# Side-chain changes in a minibinder against a Rhodospirillales response regulator

The starting design was a 67-residue minibinder modelled with two helices lying against a response regulator from Rhodospirillales. All structures and binding effects described here were computed, and none was measured.

Target sequence: MIDAPVKRVLVIDDDQGFRDFARDAALSQGWAVETAANGQGGCTAFTRFKPDVVVLDIVMPEMDGFEVLRWFAQSGAVAKFIVLTGYNPDYANAAEKLGGAMGLNQVQMLTKPVRLATLVAAIAG

Starting binder: SESESERKRRELRELLEILIRILAEYAARRGDESAERLVEIFLEVFEKNGMSREKAIEEMTELLKAQ

Backbone model:
Amino acid sequence: MIDAPVKRVLVIDDDQGFRDFARDAALSQGWAVETAANGQGGCTAFTRFKPDVVVLDIVMPEMDGFEVLRWFAQSGAVAKFIVLTGYNPDYANAAEKLGGAMGLNQVQMLTKPVRLATLVAAIAG
Amino acid sequence: SESESERKRRELRELLEILIRILAEYAARRGDESAERLVEIFLEVFEKNGMSREKAIEEMTELLKAQ
Repeated sequence: MIDAPVKRVLVIDDDQGFRDFARDAALSQGWAVETAANGQGGCTAFTRFKPDVVVLDIVMPEMDGFEVLRWFAQSGAVAKFIVLTGYNPDYANAAEKLGGAMGLNQVQMLTKPVRLATLVAAIAG
Repeated sequence: SESESERKRRELRELLEILIRILAEYAARRGDESAERLVEIFLEVFEKNGMSREKAIEEMTELLKAQ
């Protein structure tokens, strides 16, 4: 007998508080989770960890989340992307639509602050 | 009902409108060079989806004039 596959979640966000929050949320659901503090680390972790879901902060101080999203699309990544920001929500909306147009077939935006239940539902869905 | 071609065109125009809304703030926040890189990413996507660079620039100009 086989249970539903365990979700593998990669969280790419420069804010340690959010990374810790998202890690705890994923662990509470029994999901595997890795975190990365920047886009370069996120791209490296993606290749090694092979996540089912990527949570990406679009607005990061040292690396453009749009460029990270482009990298995922060009690499043929097959995962659900949750794009979010604690800044102008038009950035997350832009990333959602751009990601879809680039061929990422599951891109969903969220806005910070995000409740635990909302984040869990987006990852599970 | 909307055809596939009409839907794709509408979706690309929506993407252009979003770009226009964020571009000035993005440039102010990240610098002109980063803003140019963002525009290039959008143009690549438009071209992949059947909107030439020339047409996309024309549409952006038209949207800016509509203010």

The binder's first helix ran past the target's Lys97, Ala94, Asp90 and Tyr91 toward loops bearing Tyr87 and Asp64. Its second helix covered the target's Phe66, Glu67 and Arg70 and reached Leu98, Ala101 and Met102. Each candidate carried one mutation and was compared with the parent, the best design up to that point.

## 1. L38A

L38A was predicted to diminish binding severely. Leu38, on the binder's second helix, had rested against the target's Phe66, whereas the alanine candidate could not be placed reliably on the target. A methyl group was probably too small to cover the aromatic ring.

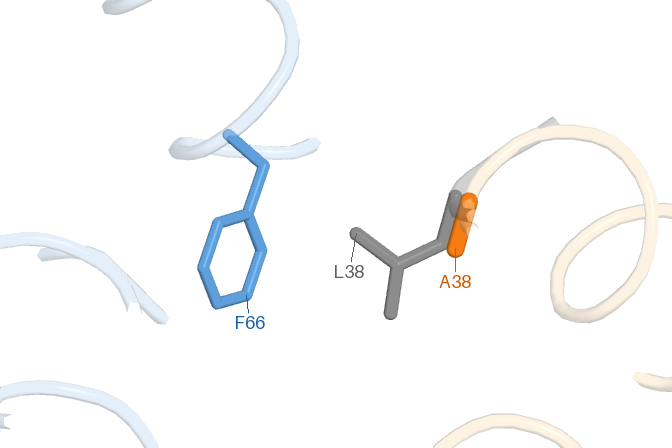
L38A, laid onto the parent's pose beside target Phe66, with the old side chain gray, the new one orange and target residues blue. Dashes in these pictures mark polar contacts in a single prediction; the description keeps to bonds found in a majority of the models.

## 2. E44Y

With E44Y, predicted affinity was lower. Glu44 of the second helix had formed a salt bridge with the target's Arg70; tyrosine instead lay against Arg70, Gln74 and Met102. The broader packing apparently did not compensate for the lost charge pair.

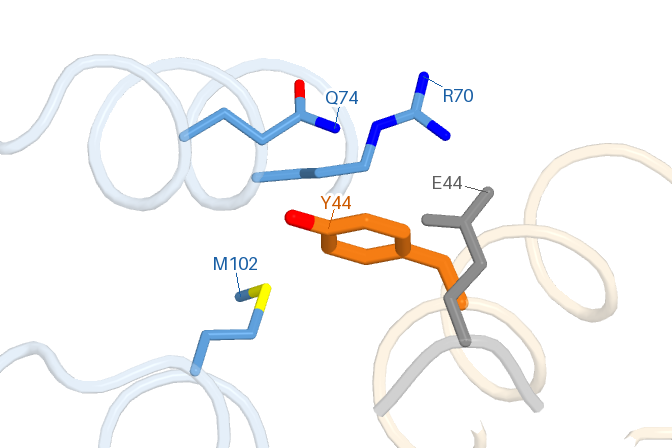
E44Y with target Arg70, Gln74 and Met102.

## 3. R21P

R21P was predicted to be harmful. Arg21 had paired with the target's Asp90, and with proline the binding arrangement became uncertain. Proline lacks both the charge and a backbone amide hydrogen, so it may also have distorted the first helix.

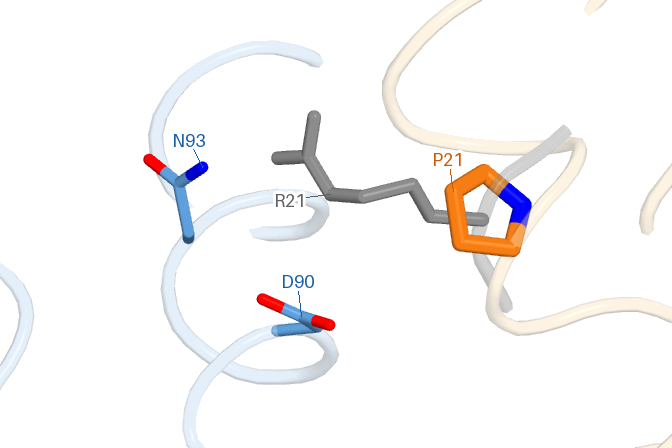
R21P with target Asp90 and Asn93.

## 4. I18D

I18D was predicted to boost binding, and this candidate became the parent. Ile18 of the first helix had made nonpolar contact with the target's Ala94 and Lys97. Aspartate still touched Ala94 and formed a salt bridge with Lys97. That pairing probably explained the gain, which came even though binder Arg21 lost its bridge to target Asp90.

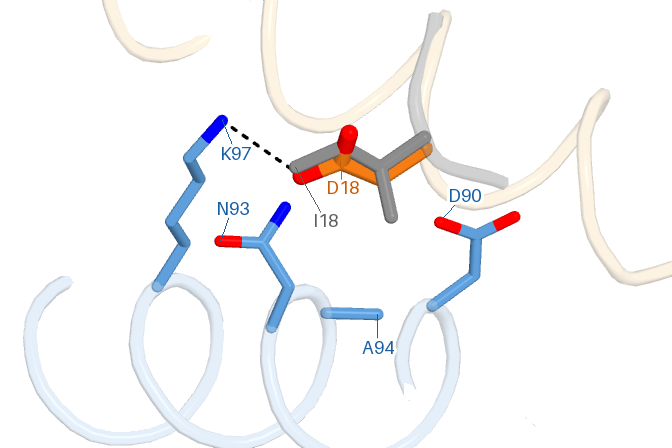
I18D with target Asp90, Asn93, Ala94 and Lys97.

## 5. E25V

Predicted affinity was much lower after E25V. Glu25 of the first helix had hydrogen-bonded to the target's Tyr87 and Asn88 and leaned on Tyr87, while valine only grazed Tyr91. Valine cannot form side-chain hydrogen bonds, which this polar patch seemed to need.

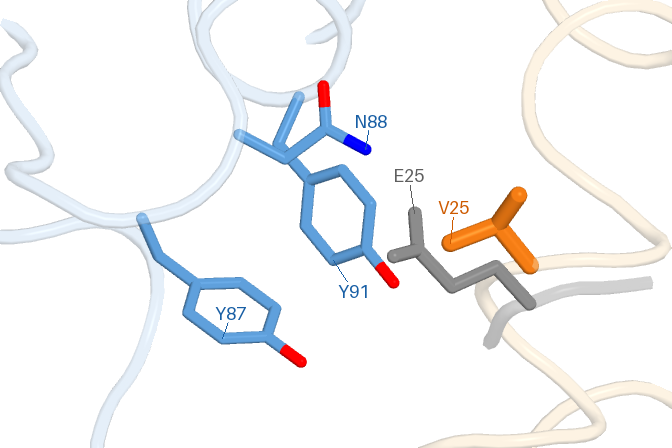
E25V with target Tyr87, Asn88 and Tyr91.

## 6. R37H

R37H was predicted to be harmless, though no improvement, and the parent was kept. On the second helix, Arg37's salt bridge with target Glu67 gave way to a histidine hydrogen bond and packing against the same residue. A full positive charge appeared unnecessary here.

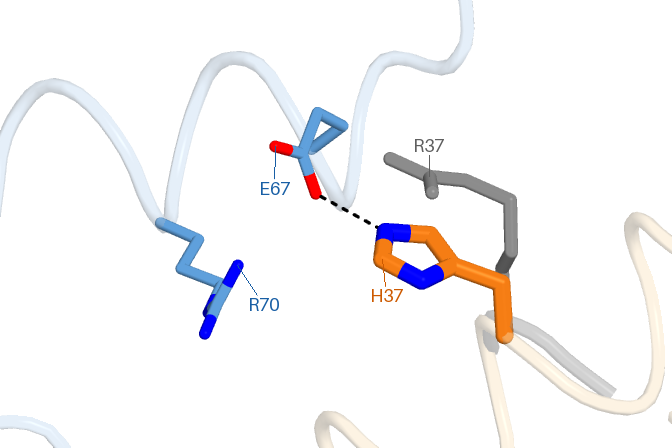
R37H with target Glu67 and Arg70.

## 7. L38F

L38F was predicted to be very harmful. Where leucine had met the target's Phe66, phenylalanine left the complex without a dependable model. Since alanine had also fared badly, the space probably suited leucine's intermediate size and shape.

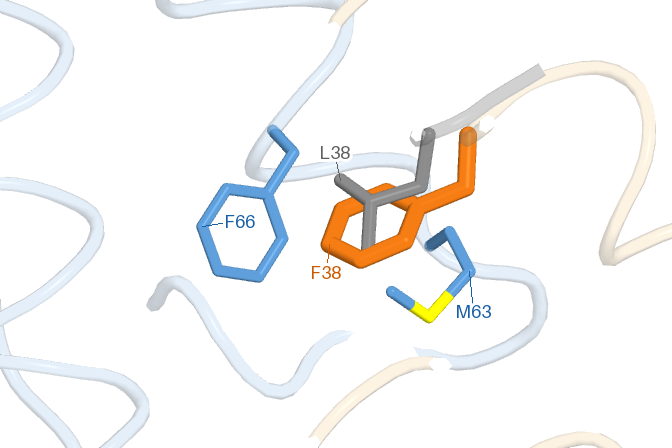
L38F with target Met63 and Phe66.

## 8. N49Q

Predicted affinity was essentially unchanged by N49Q, which was not adopted. Both amides, on the binder's second helix, hydrogen-bonded to the backbone of target Ala101, so the extra methylene was evidently accommodated.

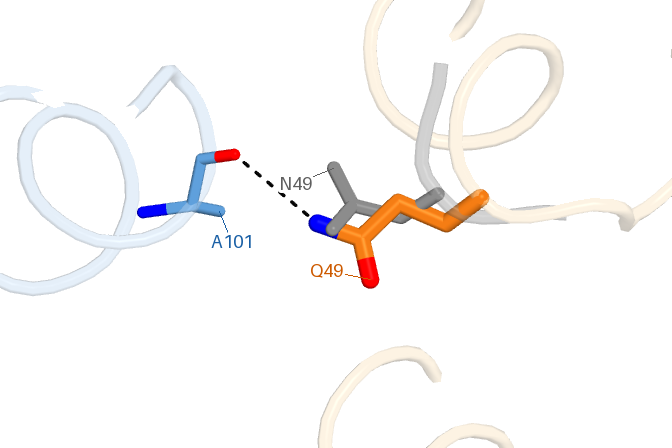
N49Q with target Ala101.

## 9. R29V

R29V made little difference to predicted binding and was set aside. Valine on the first helix lay against the target's Tyr87 as arginine had, suggesting that the charge mattered little. Nearby, target Asp64 gained a salt bridge from binder Arg30 and lost packing from binder Tyr26.

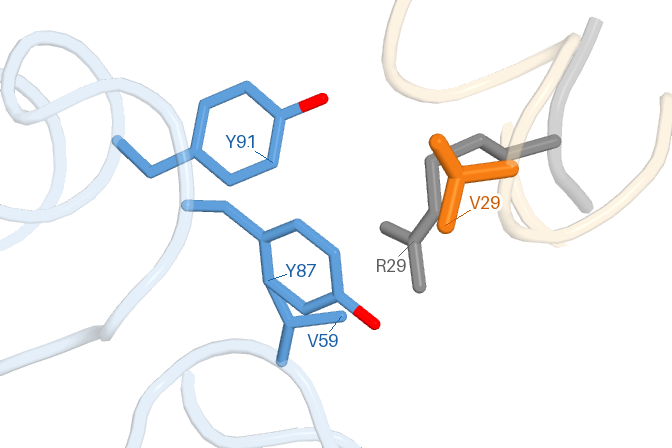
R29V with target Val59, Tyr87 and Tyr91.

## 10. F42M

F42M was predicted to diminish binding. Phe42 of the second helix had pressed on the target's Leu98, but methionine made no persistent contact with the target. A flexible chain seemed a poor replacement for a broad, rigid ring.

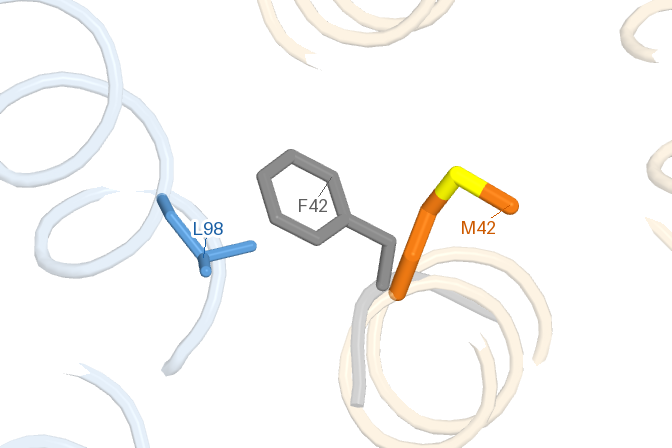
F42M with target Leu98.

## 11. R30F

R30F was predicted to be neutral, leaving the parent in place. Arg30 of the first helix had hydrogen-bonded to the backbone of target Met60, whereas phenylalanine settled against Val59. This loop apparently accepted either polar or nonpolar contact.

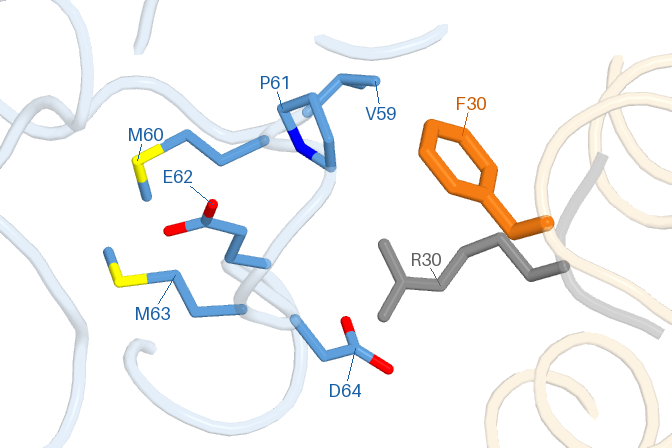
R30F with the target loop from Val59 to Asp64.

## 12. I22M

With I22M, predicted affinity was far lower. Ile22 of the first helix had nestled against the target's Phe66, Asp90 and Tyr91; methionine kept both aromatic neighbours but exchanged Asp90 for Ala94. This modest shift hardly explained so large a loss, although isoleucine's branched shape may have fitted better.

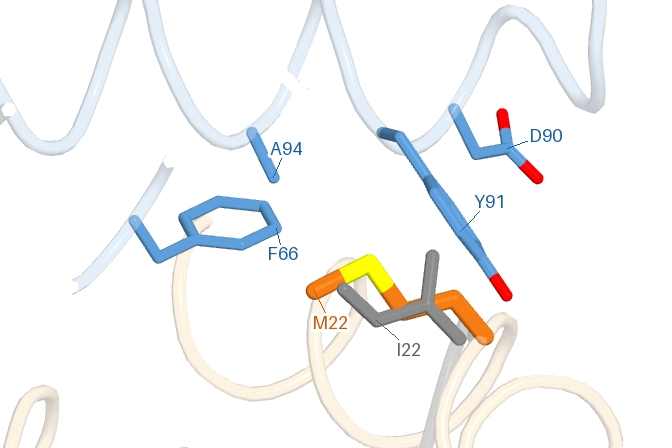
I22M with target Phe66, Asp90, Tyr91 and Ala94.

## 13. Y26D

Y26D was predicted to diminish binding sharply. Tyr26 of the first helix had hydrogen-bonded to the target's Asp64, packed against Asp64, Phe66 and Tyr91, and made a backbone hydrogen bond with Tyr91. The aspartate candidate had no convincing bound structure, plausibly because it removed the ring and brought a negative charge near Asp64.

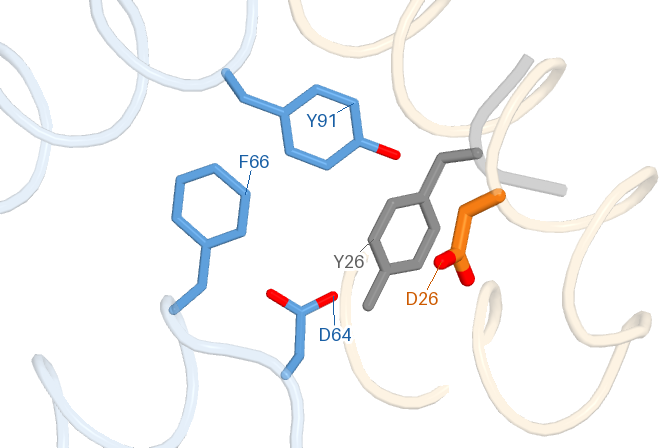
Y26D with target Asp64, Phe66 and Tyr91.

## 14. I41V

I41V was predicted to be strongly harmful. In the parent, Ile41 of the second helix touched the target's Phe66, Glu67 and Arg70, whereas valine reached only Arg70. Losing a single carbon probably left this site underfilled.

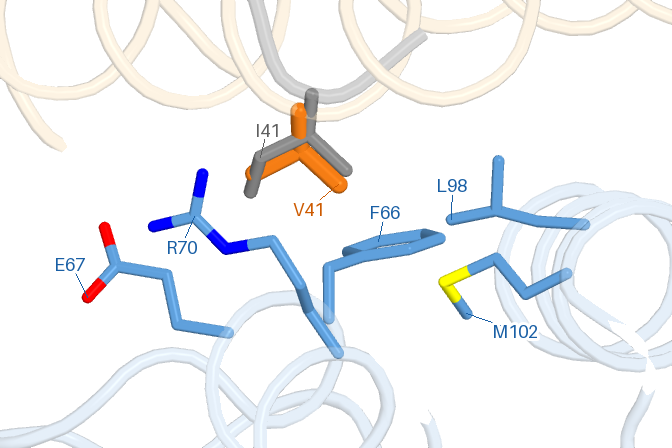
I41V with target Phe66, Glu67, Arg70, Leu98 and Met102.

## 15. F42Y

Predicted affinity was higher with F42Y, which joined I18D in the new parent. Tyrosine preserved the ring's contact with target Leu98, consistent with the aromatic preference that methionine had suggested. The contacts did not explain the gain: the hydroxyl found no evident target partner, and binder Asn49 lost its bond to the backbone of target Ala101.

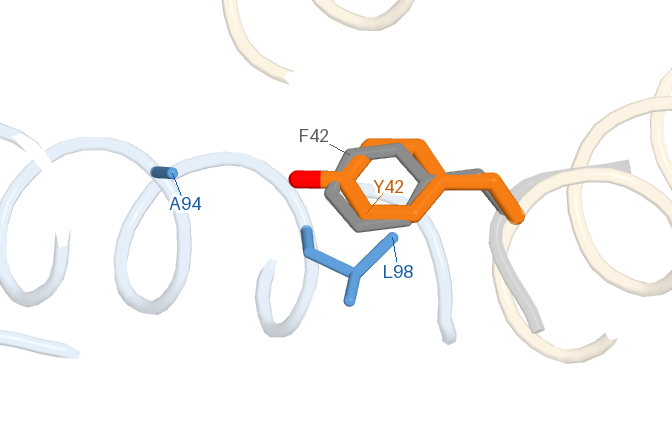
F42Y with target Ala94 and Leu98.

## 16. E25D

E25D was predicted to be helpful and was carried forward. In this parent, glutamate had hydrogen-bonded to the target's Asn88; aspartate instead bonded to Tyr87 and Tyr91 and rested on Tyr87. Binder Asp18 also gained a hydrogen bond to target Asn93. The shorter side chain probably positioned its carboxylate better for the tyrosines, an interaction unavailable to valine.

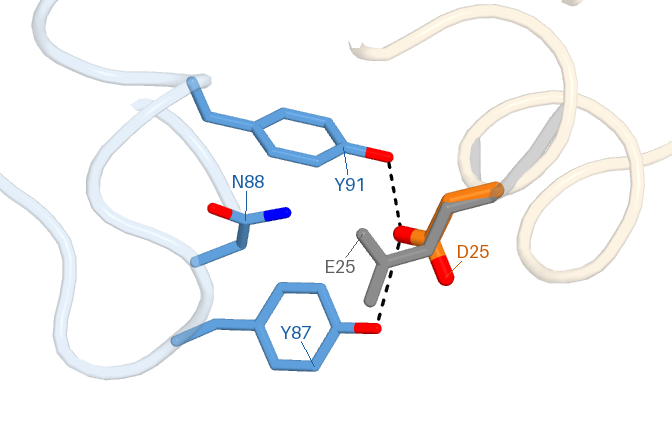
E25D with target Tyr87, Asn88 and Tyr91.

## 17. R37K

R37K left predicted affinity about level and was not retained. Lysine lost arginine's salt bridge with target Glu67 and found no lasting replacement, while binder Arg30 gained a hydrogen bond to the backbone of target Glu62. Together with the histidine result, this suggested that the bridge contributed little.

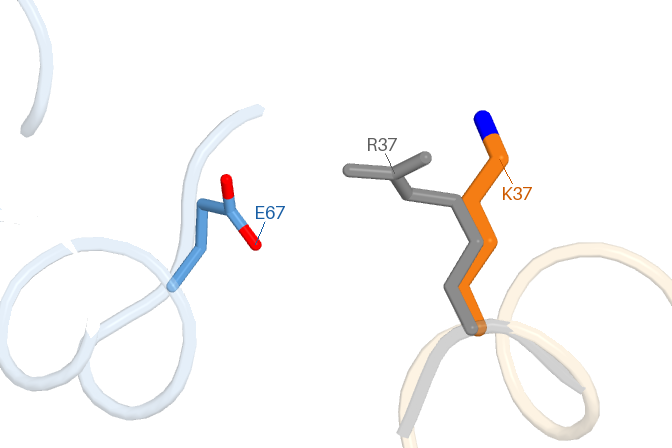
R37K with target Glu67.

## 18. I41M

I41M was predicted to have no appreciable effect, so isoleucine stayed. Ile41 now touched the target's Glu67 and Arg70; methionine added Phe66, while binder Val45 lost contact with target Leu98. Set beside the valine result, this implied that sufficient reach mattered more than branching.

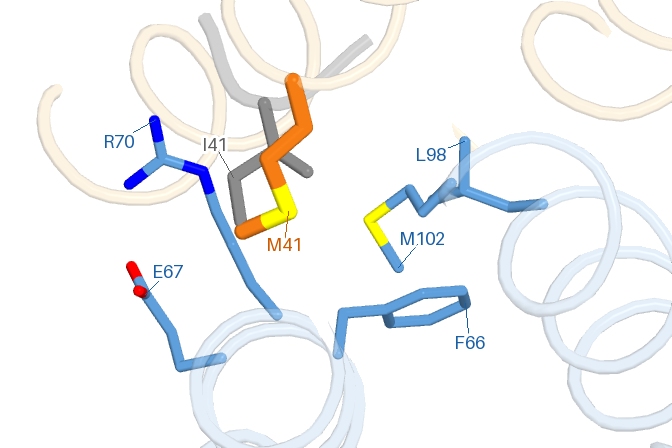
I41M with target Phe66, Glu67, Arg70, Leu98 and Met102.

## 19. D18R

D18R was predicted to diminish binding greatly. Asp18 had paired with the target's Lys97, hydrogen-bonded to Asn93 and touched Ala94, but the arginine candidate could not be positioned with confidence. Repulsion from Lys97 was a likely cause, fitting the preference here for aspartate over isoleucine, and isoleucine's apparent advantage over arginine.

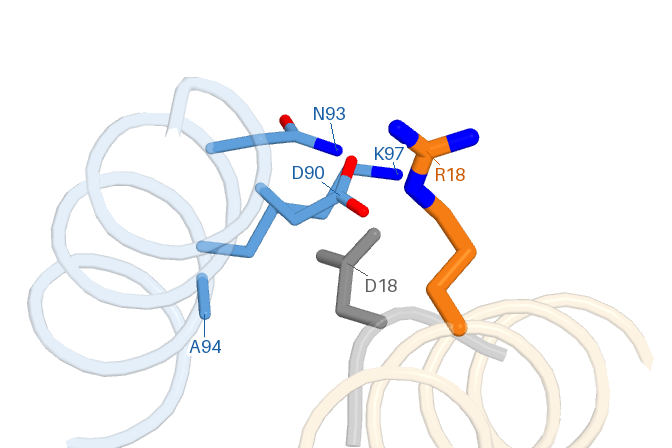
D18R with target Asp90, Asn93, Ala94 and Lys97.

## What the target wants from a binder

The best design combined I18D, F42Y and E25D. Its predicted affinity was much higher than that of the starting design, and its interface was modelled with confidence.

Final binder: SESESERKRRELRELLEDLIRILADYAARRGDESAERLVEIYLEVFEKNGMSREKAIEEMTELLKAQ

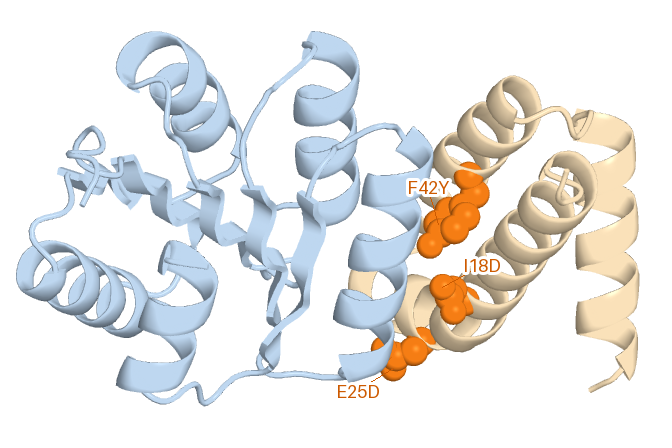
The final complex, with the target pale blue, the binder pale orange and the side chains changed from the start as orange spheres.

The predictions favored a closely fitted core around the target's Phe66 and Tyr91, supplied by binder Ile22, Tyr26 and Leu38, with isoleucine or methionine at binder position 41. Against target Leu98 they favored an aromatic ring at binder position 42, preferably tyrosine. Binder Leu15 and Val45 also covered Leu98 and Ala101, but neither was varied.

Around this core, the predictions favored acidic binder residues: Asp18 facing target Lys97, Asp25 facing Tyr87 and Tyr91, and Glu44 facing Arg70. Binder positions 29, 30, 37 and 49 tolerated the substitutions tried without gaining from them.

The changes to avoid, by the same predictions, were shrinking binder residues 38 or 41, enlarging 38 to phenylalanine, placing methionine at 22 or 42, and replacing Tyr26 with aspartate. Proline at 21, a positive charge at 18 and loss of the carboxylate at 25 or 44 were likewise disfavored.